# Mutations in a helical minibinder against an IrrE N-terminal-like domain

The target is an IrrE N-terminal-like domain-containing protein from Peptococcaceae: MNIAIKKALAVLENYGLLSCVLTFRQIQSILDSENIIFNNFSFNGRLKERYISTGDGISIITINGDAETQDAKHLTAHALGHHFLHKGNYAYIDNIVLDKHENQAEDFAAILLVPPLALSKSKPSTTIELTELFEIPLHLAERRLKIFEMHGL

The starting design is a 92-residue minibinder: QKKKKEEEIKEELKELLEKFEEKFVKAVDSAVKSSKNPKKRRKQLKRAVKAFIDEGDFFIKMGFDEDQIEELYDKWLVAIARVVKAAKKKNQ

Here is the predicted structure of the unmutated complex.
């Protein structure tokens, strides 16, 4: 089981969210506890988000300002992956996962937004049902189910 | 004529961004020195960073075309990180 999955589970456990369909308000609670400044900005290219660690325990997450609820949850959870795993300075470009750190951030987001106990409780029959129950993009739902197939989570 | 006007506008905006950054450097330095209590310093620093983000966000949205917005926002965020790190080292 890779470090991104382990870290996402630890975060869920620390915040008591292993059985939850996370709302954006619950994600905002994590942001506050982690000293993350969250904001929106209307990007006009393929750039969907930025994560930057500023030092002294402060970080900034910026997502595309017009993102729908499931997009906003996904982008924020992806940036939280960088926060908990990598720190540094990251940009997420739509539909392309270019390196190991971006793959780890996507694995982190998939677990954070679809926790194992919530998944086992809801028992979705299809990938589309998963997207509706957890309010996430199809691509992330597909990734989440691959993790379940590989690790039984 | 159009190309020359665009270059003059870009130069004026660059100068304005430099002035905003100078203002931000002072605000961050003040926040780092504001208290011996780490929690209070962090709160003041978050306020300074948020104020600078909001000012930059407004400025970028009001002054730049769509082709430039992402590049300039990225530079703005990198400048924030650079200034905060420099202020932390100076205060140690």
């Amino acid at each position: 089981m890779n470090i991104a999955i382990k870290k996402a589970l630890a975060v869920l456990e620390n915040y008591g969210l292993l059985s939850c369909v996370l709302t954006f308000r619950q994600i905002q609670s994590i942001l506050d506890s982690e000293n993350i400044i969250f904001n929106n900005f209307s990007f006009n290219g393929r750039l969907k988000e930025r994560y930057i660690s500023t030092g002294d325990g402060i970080s900034i997450i910026t997502i595309n300002g017009d993102a729908e609820t499931q997009d906003a949850k996904h982008l924020t959870a992806h940036a939280l992956g960088h926060h908990f795993l990598h720190k540094g300075n990251y940009a997420y470009i739509d539909n392309i996962v270019l390196d190991k750190h971006e793959n780890q951030a996507e694995d982190f987001a998939a677990i954070l937004l679809v926790p194992p106990l919530a998944l086992s409780k809801s028992k979705p029959s299809t990938t589309i049902e998963l997207t509706e129950l957890f309010e996430i993009p199809l691509h992330l739902a597909e990734r989440r189910l691959k993790i379940f197939e590989m690790h039984g989570l | 004529q159009k190309k020359k006007k665009e270059e003059e506008i870009k130069e004026e905006l660059k100068e304005l961004l430099e002035k905003f950054e100078e203002k931000f450097v002072k605000a961050v330095d003040s926040a780092v020195k504001s208290s011996k209590n780490p929690k209070k310093r962090r709160k003041q620093l978050k306020r300074a960073v948020k104020a600078f983000i909001d000012e930059g966000d407004f400025f970028i949205k009001m002054g730049f075309d769509e082709d430039q917005i992402e590049e300039l926002y990225d530079k703005w965020l990198v400048a924030i990180a650079r200034v905060v790190k420099a202020a932390k080292k100076k205060n140690q």

The site is a set of target strands and adjoining loops, where hydrophobic I37, F41, F43, I58 and I60 lie among polar N39, R50, T54, D56 and T62. The binder covers it with helices 2 and 3. All structures and binding outcomes described here come from computation, and none has been measured. Each step mutates the current lead, the best design up to that point.

## Step 1: L45I+E66A

L45I+E66A is expected to weaken the complex. In the starting design, binder L45 (helix 2) rests against target I58, and binder E66 (helix 3) against target N44. The variant cannot be placed reliably, so neither the altered branching nor the shortened side chain can be singled out. The starting design stays.

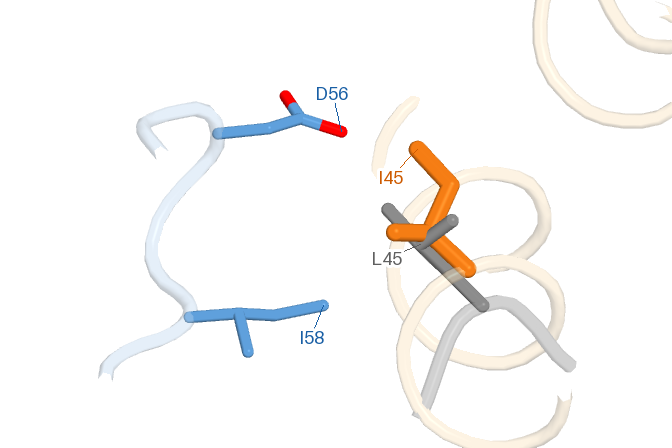
L45I beside target D56 and I58, with the old side chain gray, the new one orange and target residues blue. Here and below, any dashes link polar atoms that lie close in one sampled model; only those that persist from model to model count as bonds in the text.

## Step 2: R42Q+K46L+L77Q

Predicted engagement of the target wanes with R42Q+K46L+L77Q, which is dropped. Binder R42 originally hydrogen-bonds to the backbone of target D56, binder K46 touches target I58, and binder L77 meets target R50 and I60. A polar glutamine may suit that last environment poorly, but the variant's contacts are uncertain.

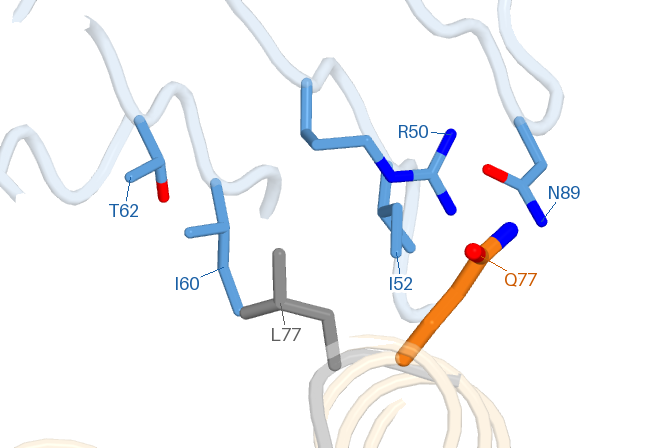
L77Q, overlaid on the earlier pose, among target R50, I52, I60, T62 and N89.

## Step 3: D57E+I60V

The D57E+I60V variant is modelled to bind less strongly than the current lead and is set aside. Both original helix 2 residues lie against target F41. Lengthening one and shortening the other may spoil the fit around the ring, although no dependable pose confirms this.

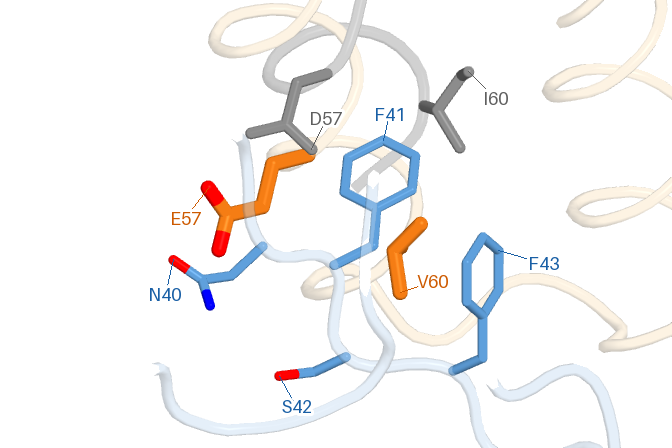
D57E+I60V near target N40, F41, S42 and F43.

## Step 4: L45N+V78I

With L45N+V78I, computed binding comes out weaker, and the current lead stands. Binder L45 contacts target I58, whereas binder V78 (helix 3) only grazes target R50, I52 and N89. Replacing a hydrophobic contact with an amide is a plausible cost, but the variant's placement is unresolved.

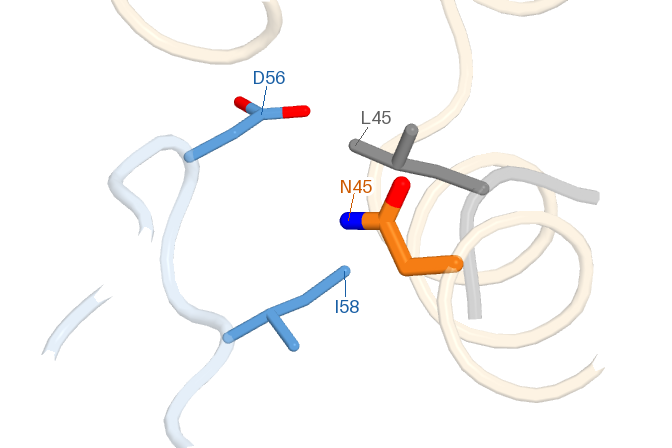
L45N, overlaid on the earlier pose, beside target D56 and I58.

## Step 5: K85R

K85R may make the binder more potent, according to the prediction, and is carried forward. The helix 3 lysine leans on target T54, while the arginine hydrogen-bonds to the backbone of target S53. Its guanidinium group probably reaches the carbonyl more readily. Binder K50 also gains contact with target I37.

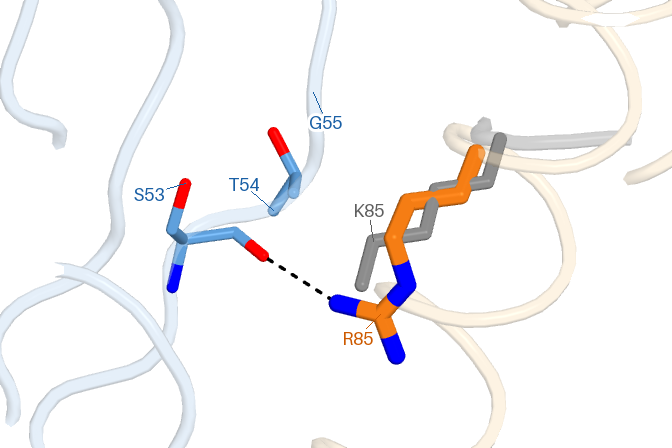
K85R beside target S53, T54 and G55.

## Step 6: Y73F

Variant Y73F behaves in the model as a severely compromised binder and is rejected. Binder Y73 (helix 3) hydrogen-bonds to target N39 and nestles against target F41, F43 and T62. Phenylalanine lacks only the hydroxyl, which suggests that this group matters greatly, although the variant has no trustworthy pose.

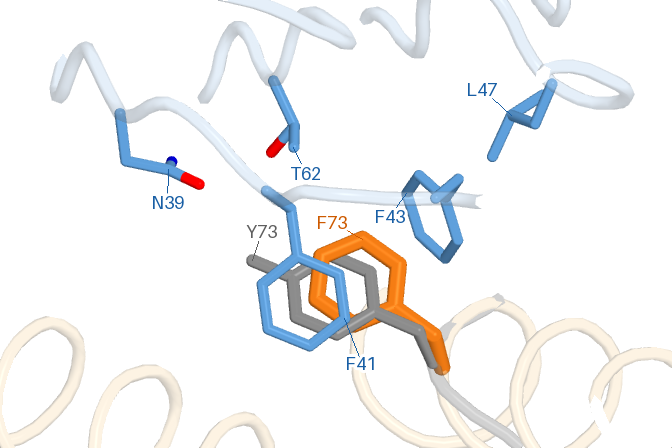
Y73F among target N39, F41, F43, L47 and T62.

## Step 7: K46Y+L77T

K46Y+L77T is expected to weaken the complex greatly and is not kept. In the current lead, binder K46 touches target I37, and binder L77 covers target R50 and I60. Threonine may be too short and polar, or tyrosine too bulky; the new contacts are too uncertain to decide.

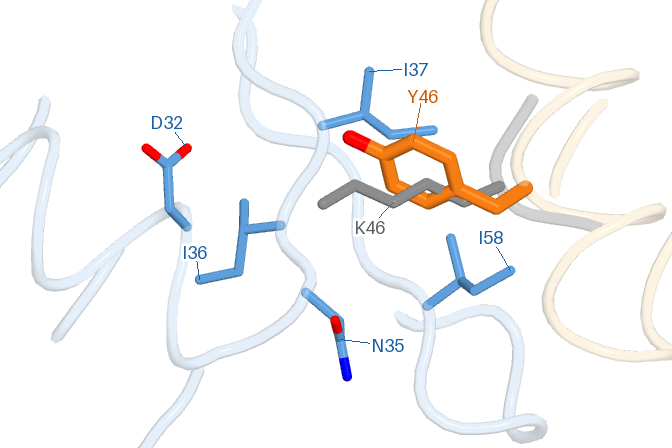
K46Y near target D32, N35, I36, I37 and I58.

## Step 8: K46M+I53L+V78K

Predicted engagement intensifies markedly with K46M+I53L+V78K, which becomes the current lead. Binder M46 spans target N35, I37 and I58, where lysine meets only I37. Binder L53 (helix 2) keeps the contact with target I60 and adds target N39, while binder position 78 remains peripheral. Elsewhere, binder E66 gains contact with target G45, and binder E70 loses its hydrogen bond to that residue's backbone.

A flexible, uncharged methionine plausibly suits the two target isoleucines, but the gain can be assigned only to the three mutations together.

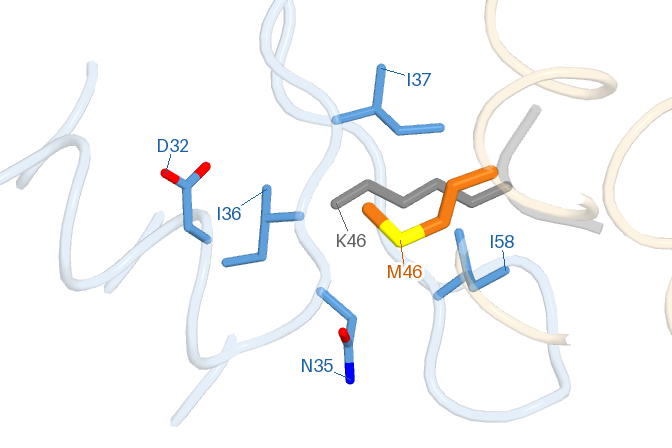
K46M near target D32, N35, I36, I37 and I58.

## Step 9: L53N+K78P

The L53N+K78P variant is modelled to bind far less strongly than the current lead and is discarded. Asparagine replaces a hydrophobic partner of target I60. Binder K78 scarcely reaches the target, but a proline there could distort helix 3. Without a credible pose, both explanations remain inferences.

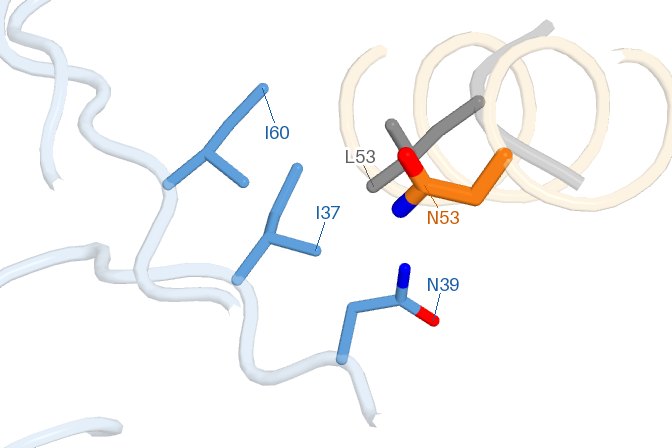
L53N, overlaid on the earlier pose, near target I37, N39 and I60.

## Step 10: L45I+K50R

With L45I+K50R, computed binding comes out stronger, and both mutations are carried forward. Binder I45 retains contact with target I58 but gives up target D56. Binder R50 (helix 2) preserves lysine's hydrogen bond to target N39 and adds one to the backbone of target F38. Binder I69 also gains contact with target F43, and binder R85 with target T54. The added backbone bond is an attractive explanation, though this step does not isolate it.

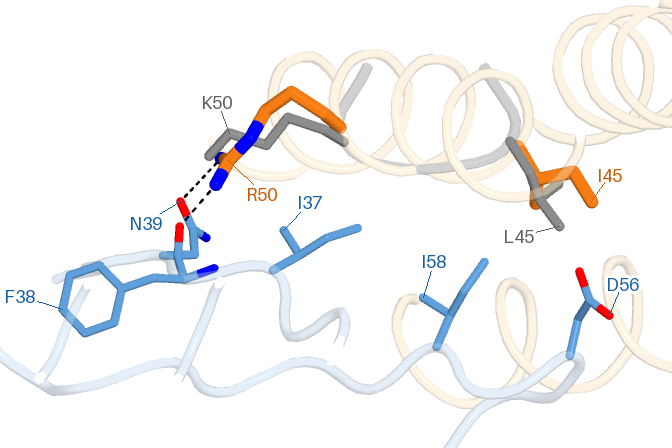
L45I+K50R near target I37, F38, N39, D56 and I58.

## Step 11: Y73F

Y73F, now made in the updated lead, may render the binder far less potent by prediction, and is not adopted. Phenylalanine keeps the ring contacts with target F41, F43 and T62 and adds target R50, but the hydrogen bonds to target N39 and T62 disappear. Binder R85 also loses a bond to the backbone of target T54. Aromatic packing apparently cannot compensate for the hydroxyl.

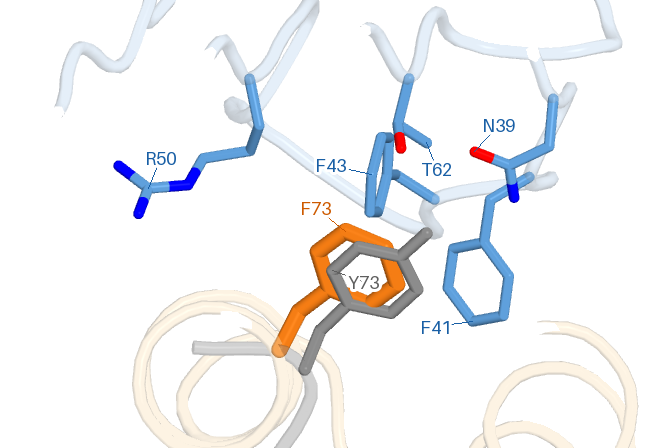
Y73F among target N39, F41, F43, R50 and T62.

## Step 12: R50T

Variant R50T behaves as a much poorer binder in the model, so arginine stays. Threonine merely brushes target I37 and seems too short to bond with target F38 or N39. Binder D57 also loses its hydrogen bond to target N39, and binder I69 its contact with target F43. This single mutation supports a role for a long hydrogen-bond donor here.

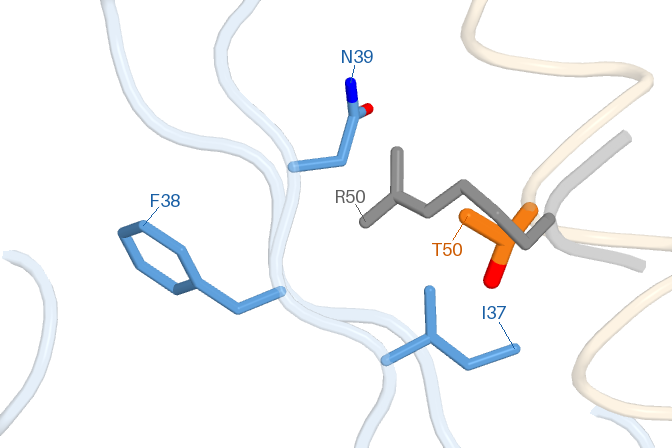
R50T beside target I37, F38 and N39.

## Step 13: A81G

A81G is expected to weaken the complex and is dropped. Binder A81 (helix 3) sits against target T54, which glycine hardly reaches. Binder R85 loses its bond to the target S53 backbone and its packing against T54, and binder I69 parts from target F43. The methyl group probably fills a small space while steadying the helix.

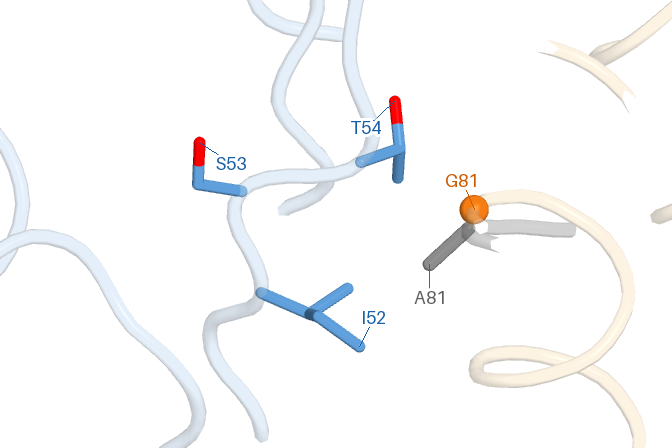
A81G beside target I52, S53 and T54.

## Step 14: L53A+I69L

Predicted engagement falls sharply with L53A+I69L, leaving the current lead in place. Binder L53 normally meets target I60, and binder I69 (helix 3) meets target F41 and F43. Alanine may leave a gap and leucine may fit the rings differently, but no reliable arrangement emerges to distinguish these effects.

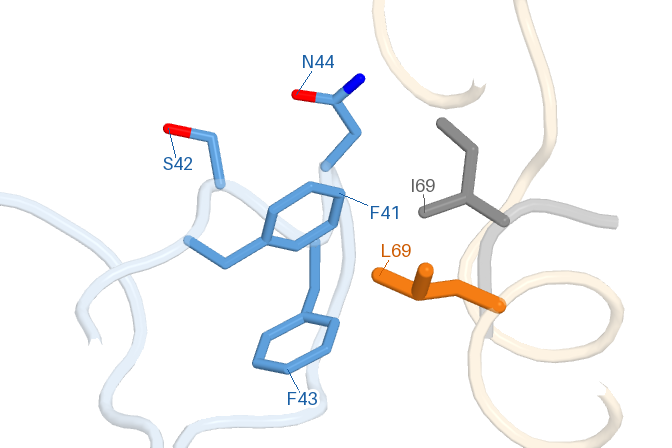
I69L, overlaid on the earlier pose, near target F41, S42, F43 and N44.

## Step 15: L53V+D74W

The L53V+D74W variant is modelled to bind far less strongly and is rejected. Binder V53 touches target N39 instead of target I60. On helix 3, binder W74 lies against target R50 and N89 but cannot form aspartate's salt bridge with that arginine. Binder E70 gains contact with target F43 as binder I69 loses it, and binder E66 leaves target N44 and G45. Lost charge pairing and reduced hydrophobic cover could both contribute.

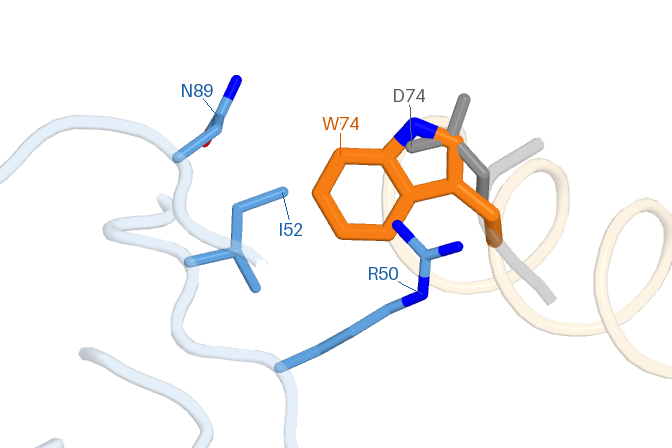
D74W beside target R50, I52 and N89.

## Step 16: I45L+V49I+Y73P

With I45L+V49I+Y73P, computed binding comes out much weaker, and the current lead is retained. On helix 2, binder L45 still meets target I58, and binder I49 keeps valine's partners, target I37 and I60. Binder P73 touches target F41 and F43 but makes no hydrogen bonds to target N39 or T62.

The binder shifts: its R50 and D57 lose their bonds to target N39, and its L53 leaves target I60. Proline within a helix is the likeliest cause, though it is not tested alone.

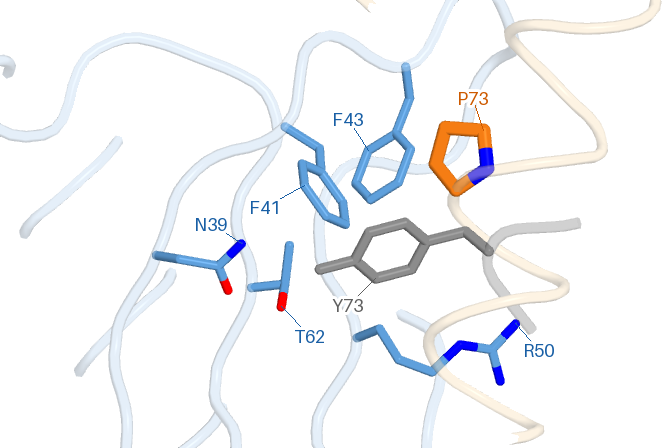
Y73P among target N39, F41, F43, R50 and T62.

## Step 17: R42A+Y73I+A81L

R42A+Y73I+A81L is predicted to leave the binder far less potent and is discarded. It removes the binder arginine that contacts target N35, I58 and the D56 backbone, along with the tyrosine's ring and hydroxyl. Leucine may also crowd target T54. The variant's position is uncertain, and these costs cannot be separated.

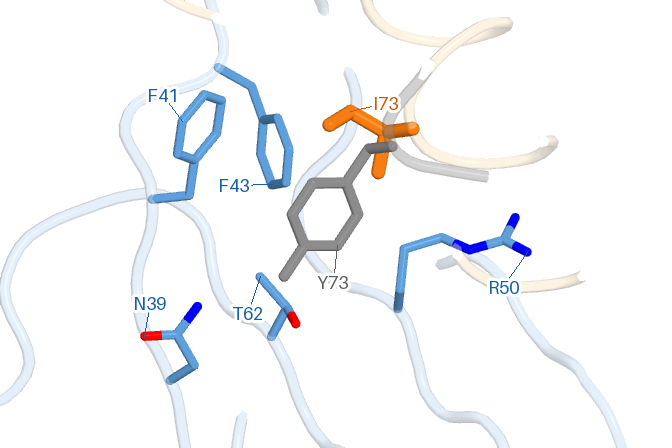
Y73I among target N39, F41, F43, R50 and T62.

## The final design: L45I+K46M+K50R+I53L+V78K+K85R

The best design is the one from step 10, which accumulates the mutations of steps 5, 8 and 10. It is predicted to bind far better than the starting design, and its interface is modelled with confidence.

Final sequence: QKKKKEEEIKEELKELLEKFEEKFVKAVDSAVKSSKNPKKRRKQIMRAVRAFLDEGDFFIKMGFDEDQIEELYDKWLKAIARVVRAAKKKNQ

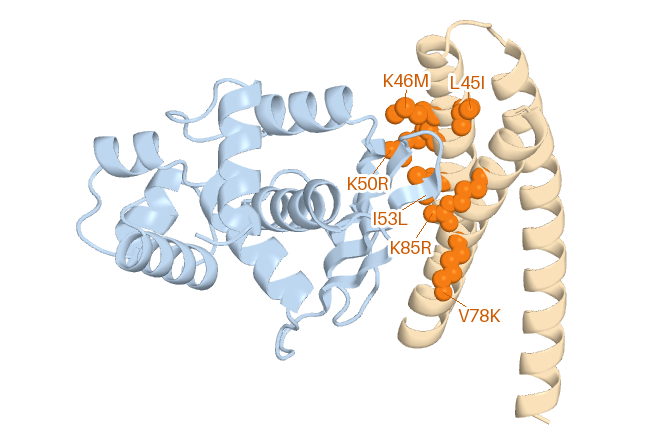
The final complex, with the target pale blue, the binder pale orange and side chains that differ from the start as orange spheres.

## What this target wants from a binder

The predictions favor hydrophobic packing across the target strands, secured by hydrogen bonds. Single mutations give the clearest evidence. They support binder Y73, whose ring meets target F41 and F43 while its hydroxyl bonds to target N39 and T62. They also support arginines at binder positions 50 and 85, which reach the target backbone, and alanine over glycine at 81.

Combined mutations give more tentative support to binder M46, L53 and L77, and to an aliphatic residue at 45, as cover for target I37, I58 and I60. They similarly favor keeping binder D57, I60 and I69 around target F41, and binder D74 opposite target R50.

The predictions argue against removing the tyrosine hydroxyl or replacing binder R50 with a short side chain. Less conclusively, they disfavor small or polar replacements at the hydrophobic positions and proline within helix 3.